Reshaping a minibinder against a Fusarium DUF2293 protein

The surface that the binder covered on this Fusarium DUF2293 domain-containing protein was a set of helices and an adjoining loop, with nonpolar and aromatic side chains bordered by many basic and polar ones. Every structure and outcome here was computed, with effects inferred by comparing predicted complexes, and none was measured.

Target sequence: MGKTPRLRKAVCVPSKDSIPAGYGRLEQGNAYLTLNCRRQATEQKKPYYQWQENGRQVMAFPNDILKPVKKAESSSRARRRRAVQQSDRKLRDEFLAAMQERYPGMPRRERLALAKIQMEKGQNRIARSRTMPMEQRVVVAVKAHAWHVQKNGGDKTQKNLRAWRGAEKDG

Starting binder, 82 residues: LHMSEENLDSLVREVIDVFFKTYDKDPKKAKKKIRKIVKKYMKKAKKEAGDDGDVDEDEVEELVNQLINLAIQFQKHPPISQ

Modelled complex:
């Protein structure tokens, strides 16, 4: 006897024909749905059923358990997706702010275009570096941009970097 | 990991130069050279911070891939200078 919660065991049945009215089916594949439906059935002291269809386990739960658990799972998934989107937006805003702070002389169109390239979803984006602080990520991206401009017939790299930084004063 | 402005400039310049000279002809050779450059500047930054430990190879590989991807993205796009 451990301290582990005791979940009711499913009633094994030969087919869906043994399922009471008011029950909905739940196919295997979502551990959140299965676990929470079993917990609710246990808490409410309601039986739930399982059987095999084409070699796959199928379960059945009362609809007044299944429907709310599915709704809660869908809301949680949407919330997680929004959290990721908010995190990405925050990162983009931090990159842009750092770029504006260090390179105030860079034209806005150029700054936004560079940030768009660096914030594209995918692997190996410098703006998402785990190694470098945000200010250094910005410096690397802008210096690489300046070299790209020079190699394509534009102004010299150091001329652009000076212009984009604006005037610097040393004491 | 903190690098001085001068070291970041040298890192970017050296990596971009290797990329444009070598990457199209021999990407594996270019990556090998870029890895050496990245390790050099990461070791220098660690020494300047008083850290005598080895460079983390996973961090080296991350930065190498990020710099190569940066150069590839610029190669794919026309210059945005206007």

Below, residues numbered above 100 belong to the target and the rest to the binder. Initially, the binder's first helix lay along target Lys143, Ala144 and Trp147, its third helix followed the loop from Asn124 to Thr131, and its tail passed His145 and His148. Each step altered the template, meaning the best design so far.

The first step set Met3 to Glu, Glu5 to Ala, Phe74 to Val and Ser81 to Ile against the template, and the template had a large advantage in predicted binding. The variant could not be placed reliably on the target. Glu5 had formed salt bridges with Arg102, Lys143 and Arg165, while Phe74 had rested against Leu114, Ala144, His145 and His148. Removing that charge or that ring could plausibly account for the loss.

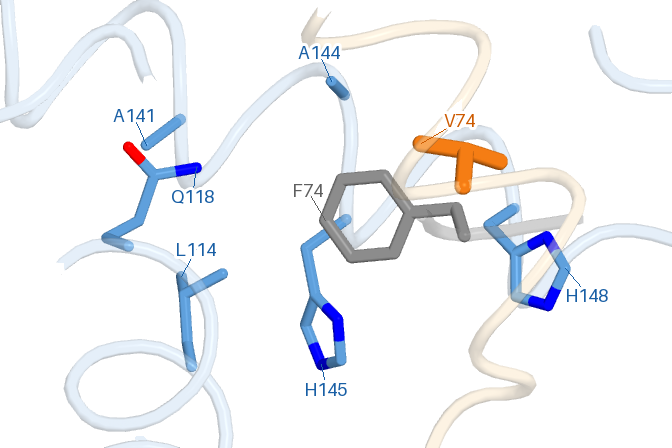
Phe74 to Val near target Leu114, Ala144, His145 and His148, with the old side chain gray, the new one orange and target residues blue. Here and below, any dashes link polar atoms that lie close in one sampled model; the text goes by what most predictions agree on, which may be fewer bonds.

Ile16 to Met with Gln66 to Asn was predicted to enhance affinity greatly, and this variant became the template. In the first helix, Ile16 had only grazed the target, whereas the longer, flexible methionine settled against Ala144 and Trp147. Phe20 also moved from Lys151 onto Trp147. In the third helix, Asn66 touched less of the loop than glutamine had, but hydrogen-bonded to the Asn124 backbone as Asn69 lost its bond there. Either change could have supplied the gain.

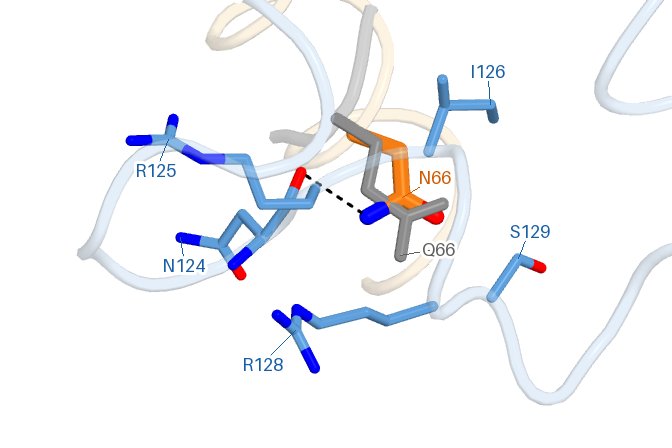
Gln66 to Asn beside target Asn124, Arg125, Ile126 and Ser129.

Applying Asp17 to Thr and Phe20 to Asn yielded a looser binder in the prediction, and neither was kept. Asp17 had hydrogen-bonded to Trp147 and Phe20 had leaned on it, but neither replacement held a steady contact. A small amide is probably a poor substitute for a phenyl ring beside an indole.

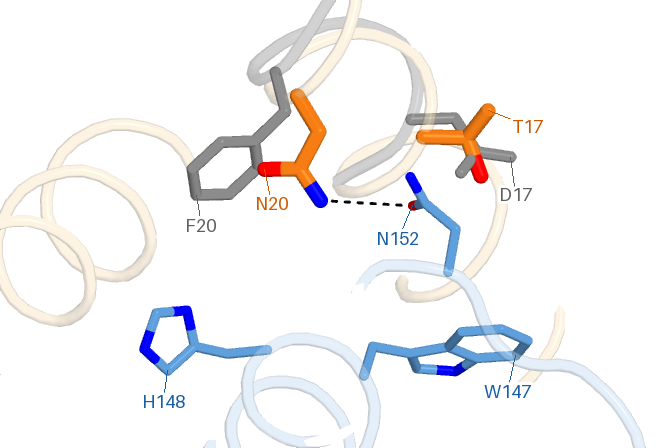
Phe20 to Asn and Asp17 to Thr near target Trp147, His148 and Asn152.

Next came Arg13 to Val, Asp17 to Thr, Asp56 to Pro and Asn69 to Ser, and the predicted advantage went to the variant, the new template. Asn69 had simply rested on Asn124, whereas serine added hydrogen bonds to Arg125 and the Gln123 backbone. Val13 lay against Gly153 as arginine had, and loop position 56 stayed clear of the target. Serine offered the most visible explanation, though it was not isolated. Since Thr17 was tolerated here, Phe20 looked the likelier source of the previous loss.

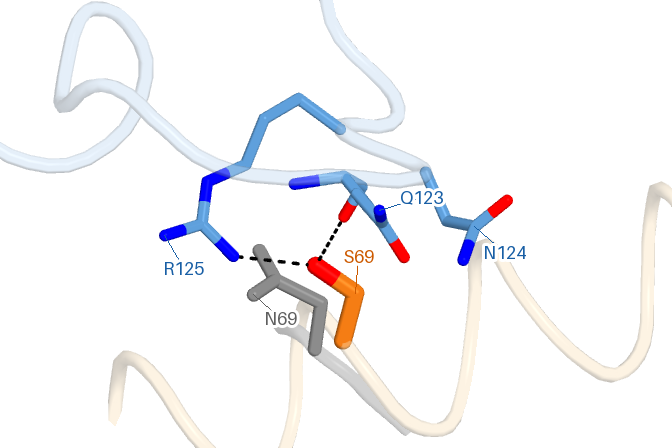
Asn69 to Ser beside target Gln123, Asn124 and Arg125.

Lys39 to Arg with Ile80 to Pro was predicted to preserve affinity, so the template stood. Position 39, in the second helix, had no lasting contact either way. In the tail, proline exchanged isoleucine's contact with Ala113 for packing against Glu110 and His145 and a backbone hydrogen bond to Arg109, without evident net benefit.

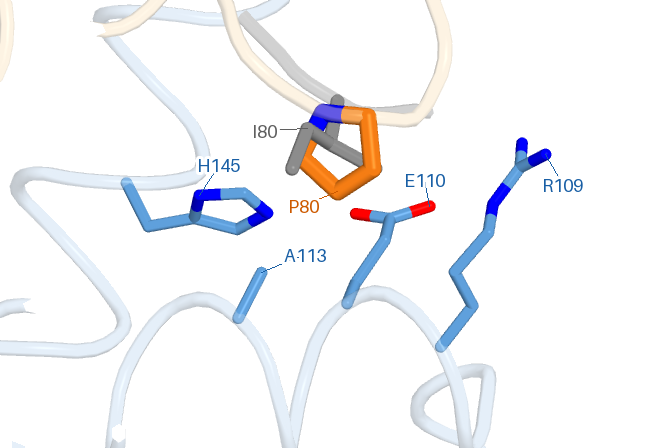
Ile80 to Pro near target Arg109, Glu110, Ala113 and His145.

Thr17 to Ser and Ser69 to Asp yielded a binder computed to be about equivalent to the template, which was retained. Position 17 still only brushed Trp147. Asp69 replaced serine's hydrogen bonds with a salt bridge to Arg125, suggesting that either short polar group could serve beside this arginine.

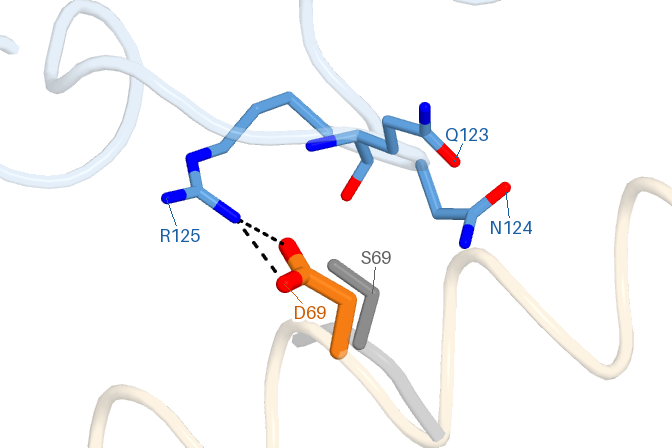
Ser69 to Asp beside target Gln123, Asn124 and Arg125.

When Val13 to Ala and Met16 to Val were weighed against the template, predicted binding strongly favored the template. Ala13 shifted from Gly153 to Trp147. Val16 still reached Trp147 but no longer Ala144, and Phe20 lost its hold on the indole. The shorter side chains probably left this patch underfilled.

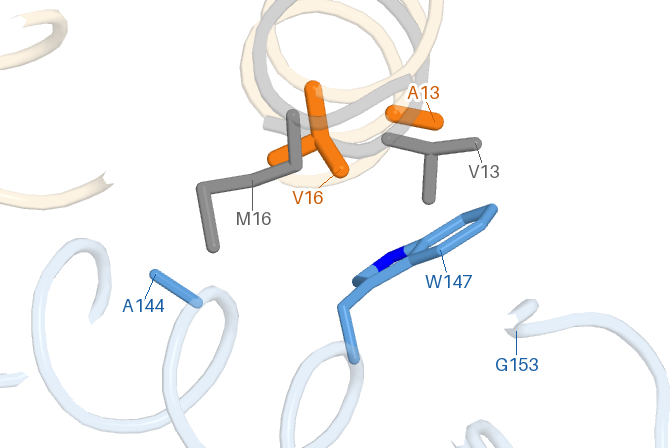
Met16 to Val and Val13 to Ala near target Ala144, Trp147 and Gly153.

Met16 to Ile, Phe74 to Leu, Ile80 to Val and Ser81 to Asn were together predicted to reduce affinity sharply, and were dropped. Ile16 kept Ala144 but lost Trp147, and Leu74 kept most of the ring's neighbors but lost Leu114. In the tail, Val80 gave up Ala113, while Asn81 left Val149 and hydrogen-bonded to Glu110. That bond apparently could not offset thinner nonpolar packing.

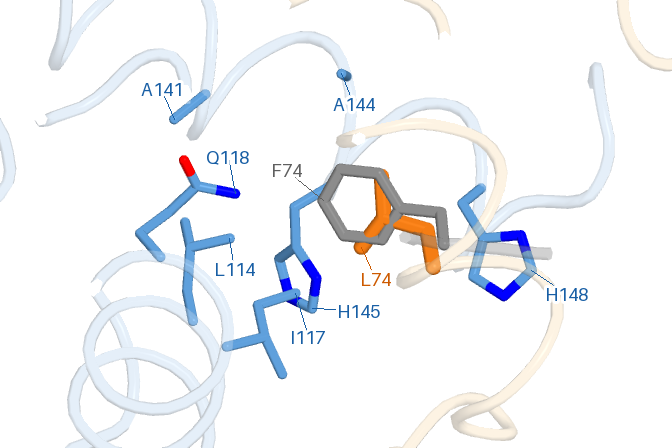
Phe74 to Leu among target Leu114, Ile117, Ala144, His145 and His148.

Introducing Glu5 to Gln and Ser69 to Leu gave a much looser binder in the model, leaving the template in place. Neutral Gln5 hydrogen-bonded to Arg102 but could not reproduce glutamate's salt bridges, and nearby Asp9 lost its own with Lys143. Leu69 had no polar group to offer and scarcely met Arg125. Both changes removed partners for basic residues, so either might have been costly.

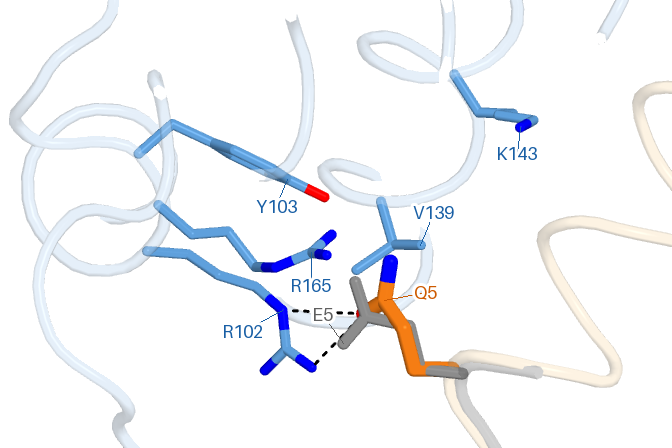
Glu5 to Gln near target Arg102, Val139, Lys143 and Arg165.

For Thr17 to Ile with Gln73 to Met, the predicted advantage lay heavily with the template, which stayed. Ile17 remained at the fringe of Trp147. In the third helix, Met73 kept glutamine's packing on Ile117 and Arg125 and added Glu120, but lost the hydrogen bond to the Ile117 backbone. His77 also lost its bond to Glu120. This site seemed to need an amide's polarity as well as its length.

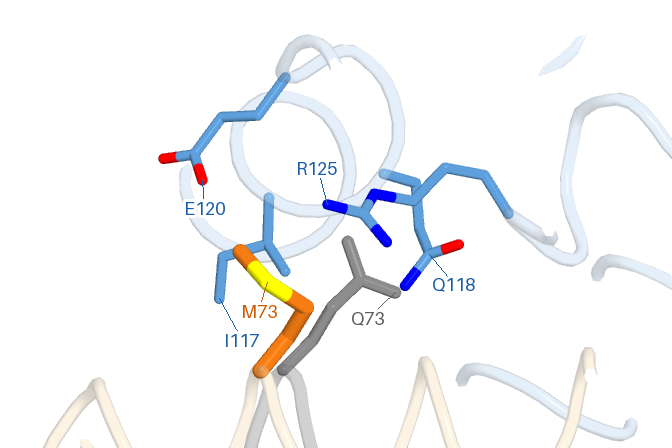
Gln73 to Met beside target Ile117, Gln118, Glu120 and Arg125.

Ala71 to Gly with Ile80 to Pro was predicted to enhance affinity, and both were carried forward. Pro80 again left Ala113 for Glu110 and His145, and binder Glu62 gained a hydrogen bond to Ser129. Position 71, in the third helix, had no steady contact as either residue. Proline had only tied when paired with Arg39, so glycine may have helped indirectly, but the contacts did not explain the difference.

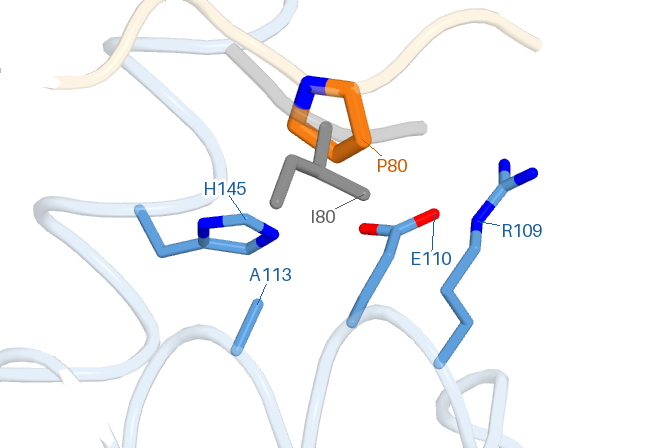
Ile80 to Pro with target Arg109, Glu110, Ala113 and His145.

Phe20 to Gly and Leu70 to Asn, applied to this new template, yielded a far looser predicted binder and were discarded. Glycine abandoned Trp147, and Asn70 traded leucine's packing on Ile126 for a hydrogen bond to Gln118. Both removed nonpolar contact, and glycine may also have loosened the first helix.

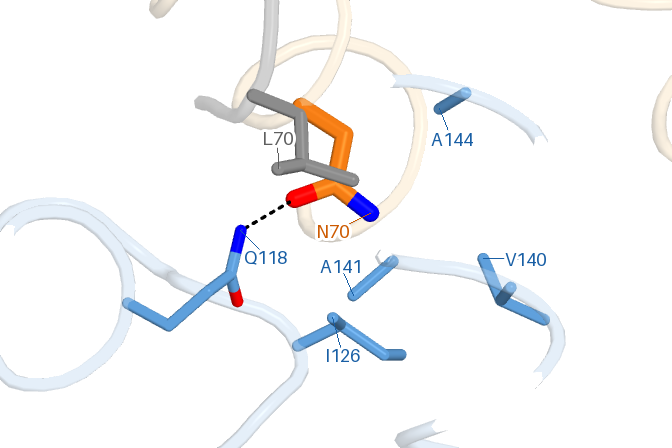
Leu70 to Asn near target Gln118, Ile126, Val140 and Ala144.

Against Glu62 to Asp, Leu70 to Arg, Phe74 to Leu and Ser81 to Tyr, the template kept its place by a wide margin in predicted binding. No trustworthy bound arrangement emerged, so the new contacts were unknown. Possible causes included a shorter reach toward Ser129 and Thr131, a charge placed against Ile126, and the loss of the ring at 74.

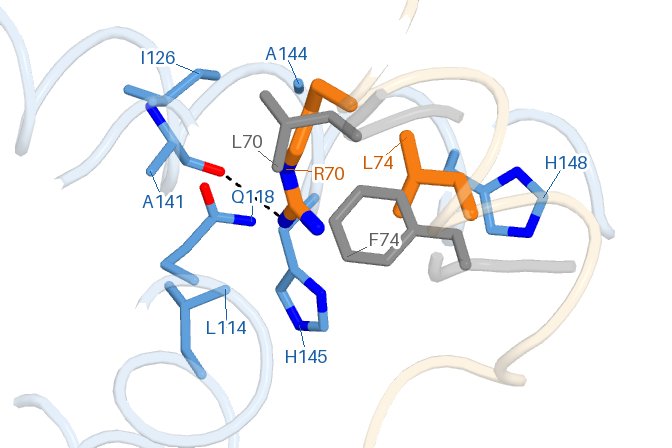
Phe74 to Leu and Leu70 to Arg near target Leu114, Ile126, Ala144, His145 and His148.

Thr17 to Trp with Glu62 to Thr was predicted to reduce affinity greatly and was not adopted. Trp17 made fuller contact than threonine, reaching Trp147 and Asn152. Glu62, however, had hydrogen-bonded to Ser129, Thr131 and the Arg130 backbone, and Thr62 hardly reached the loop. Losing that network probably outweighed the added packing.

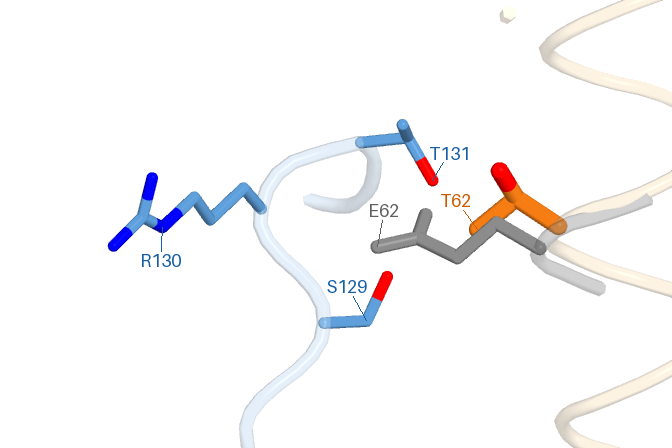
Glu62 to Thr beside target Ser129, Arg130 and Thr131.

Met16 to Leu and Leu63 to Tyr produced a binder modelled as much looser, and the template held. Leu16 retained Ala144 and Trp147. In the third helix, Tyr63 kept leucine's contact with Met132, added Thr131 and hydrogen-bonded to Gln136. Elsewhere, Val13 lost Gly153 and Phe74 lost Ile117, hinting at a shifted fit, but the local contacts did not explain so large a loss.

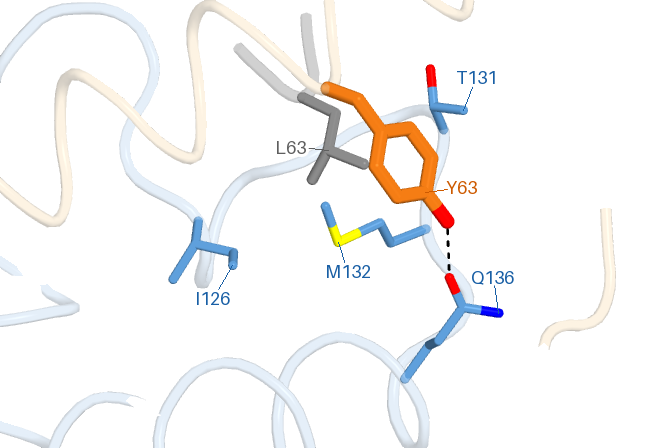
Leu63 to Tyr near target Ile126, Thr131, Met132 and Gln136.

The best design overall therefore carried Val13, Met16, Thr17, Pro56, Asn66, Ser69, Gly71 and Pro80. Its interface was modelled with confidence, and it was predicted to bind far better than the starting binder.

Final sequence: LHMSEENLDSLVVEVMTVFFKTYDKDPKKAKKKIRKIVKKYMKKAKKEAGDDGDVPEDEVEELVNNLISLGIQFQKHPPPSQ

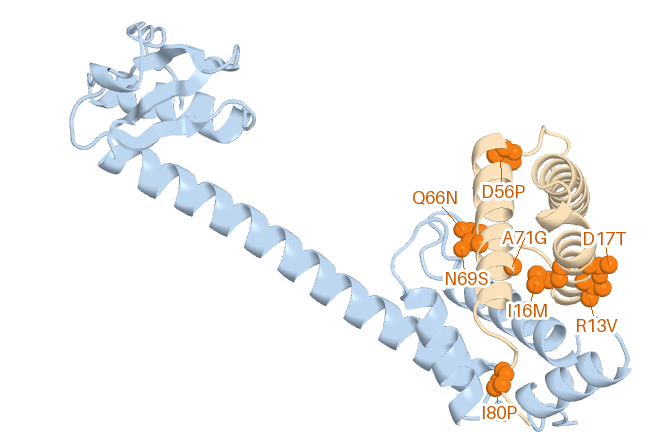
The whole final complex, with the target pale blue, the binder pale orange and side chains that differ from the start as orange spheres.

Because the changes came in groups, the preferences at single positions remain inferences. On the binder's first helix, the predictions favored acidic Glu5 and Asp9 facing the basic patch around target Lys143, then nonpolar Val12, Met16 and Phe20 covering Ala144 and Trp147. On the third helix, they favored Leu70 against Ile126 and aromatic Phe74 between Leu114 and His148. Around these, they favored side chains able to hydrogen-bond: a long glutamate at 62, asparagine at 66, serine or aspartate at 69, and glutamine at 73. Proline suited the tail at 80, at least alongside Gly71.

The predictions argued against neutralizing Glu5, shortening Glu62, giving up the rings at 20 and 74, or replacing Met16 with a branched side chain. They also disfavored nonpolar residues at 69 and 73 and polar ones at 70. Extra contacts from bulky aromatics at 17 or 63 did not rescue the variants that carried them.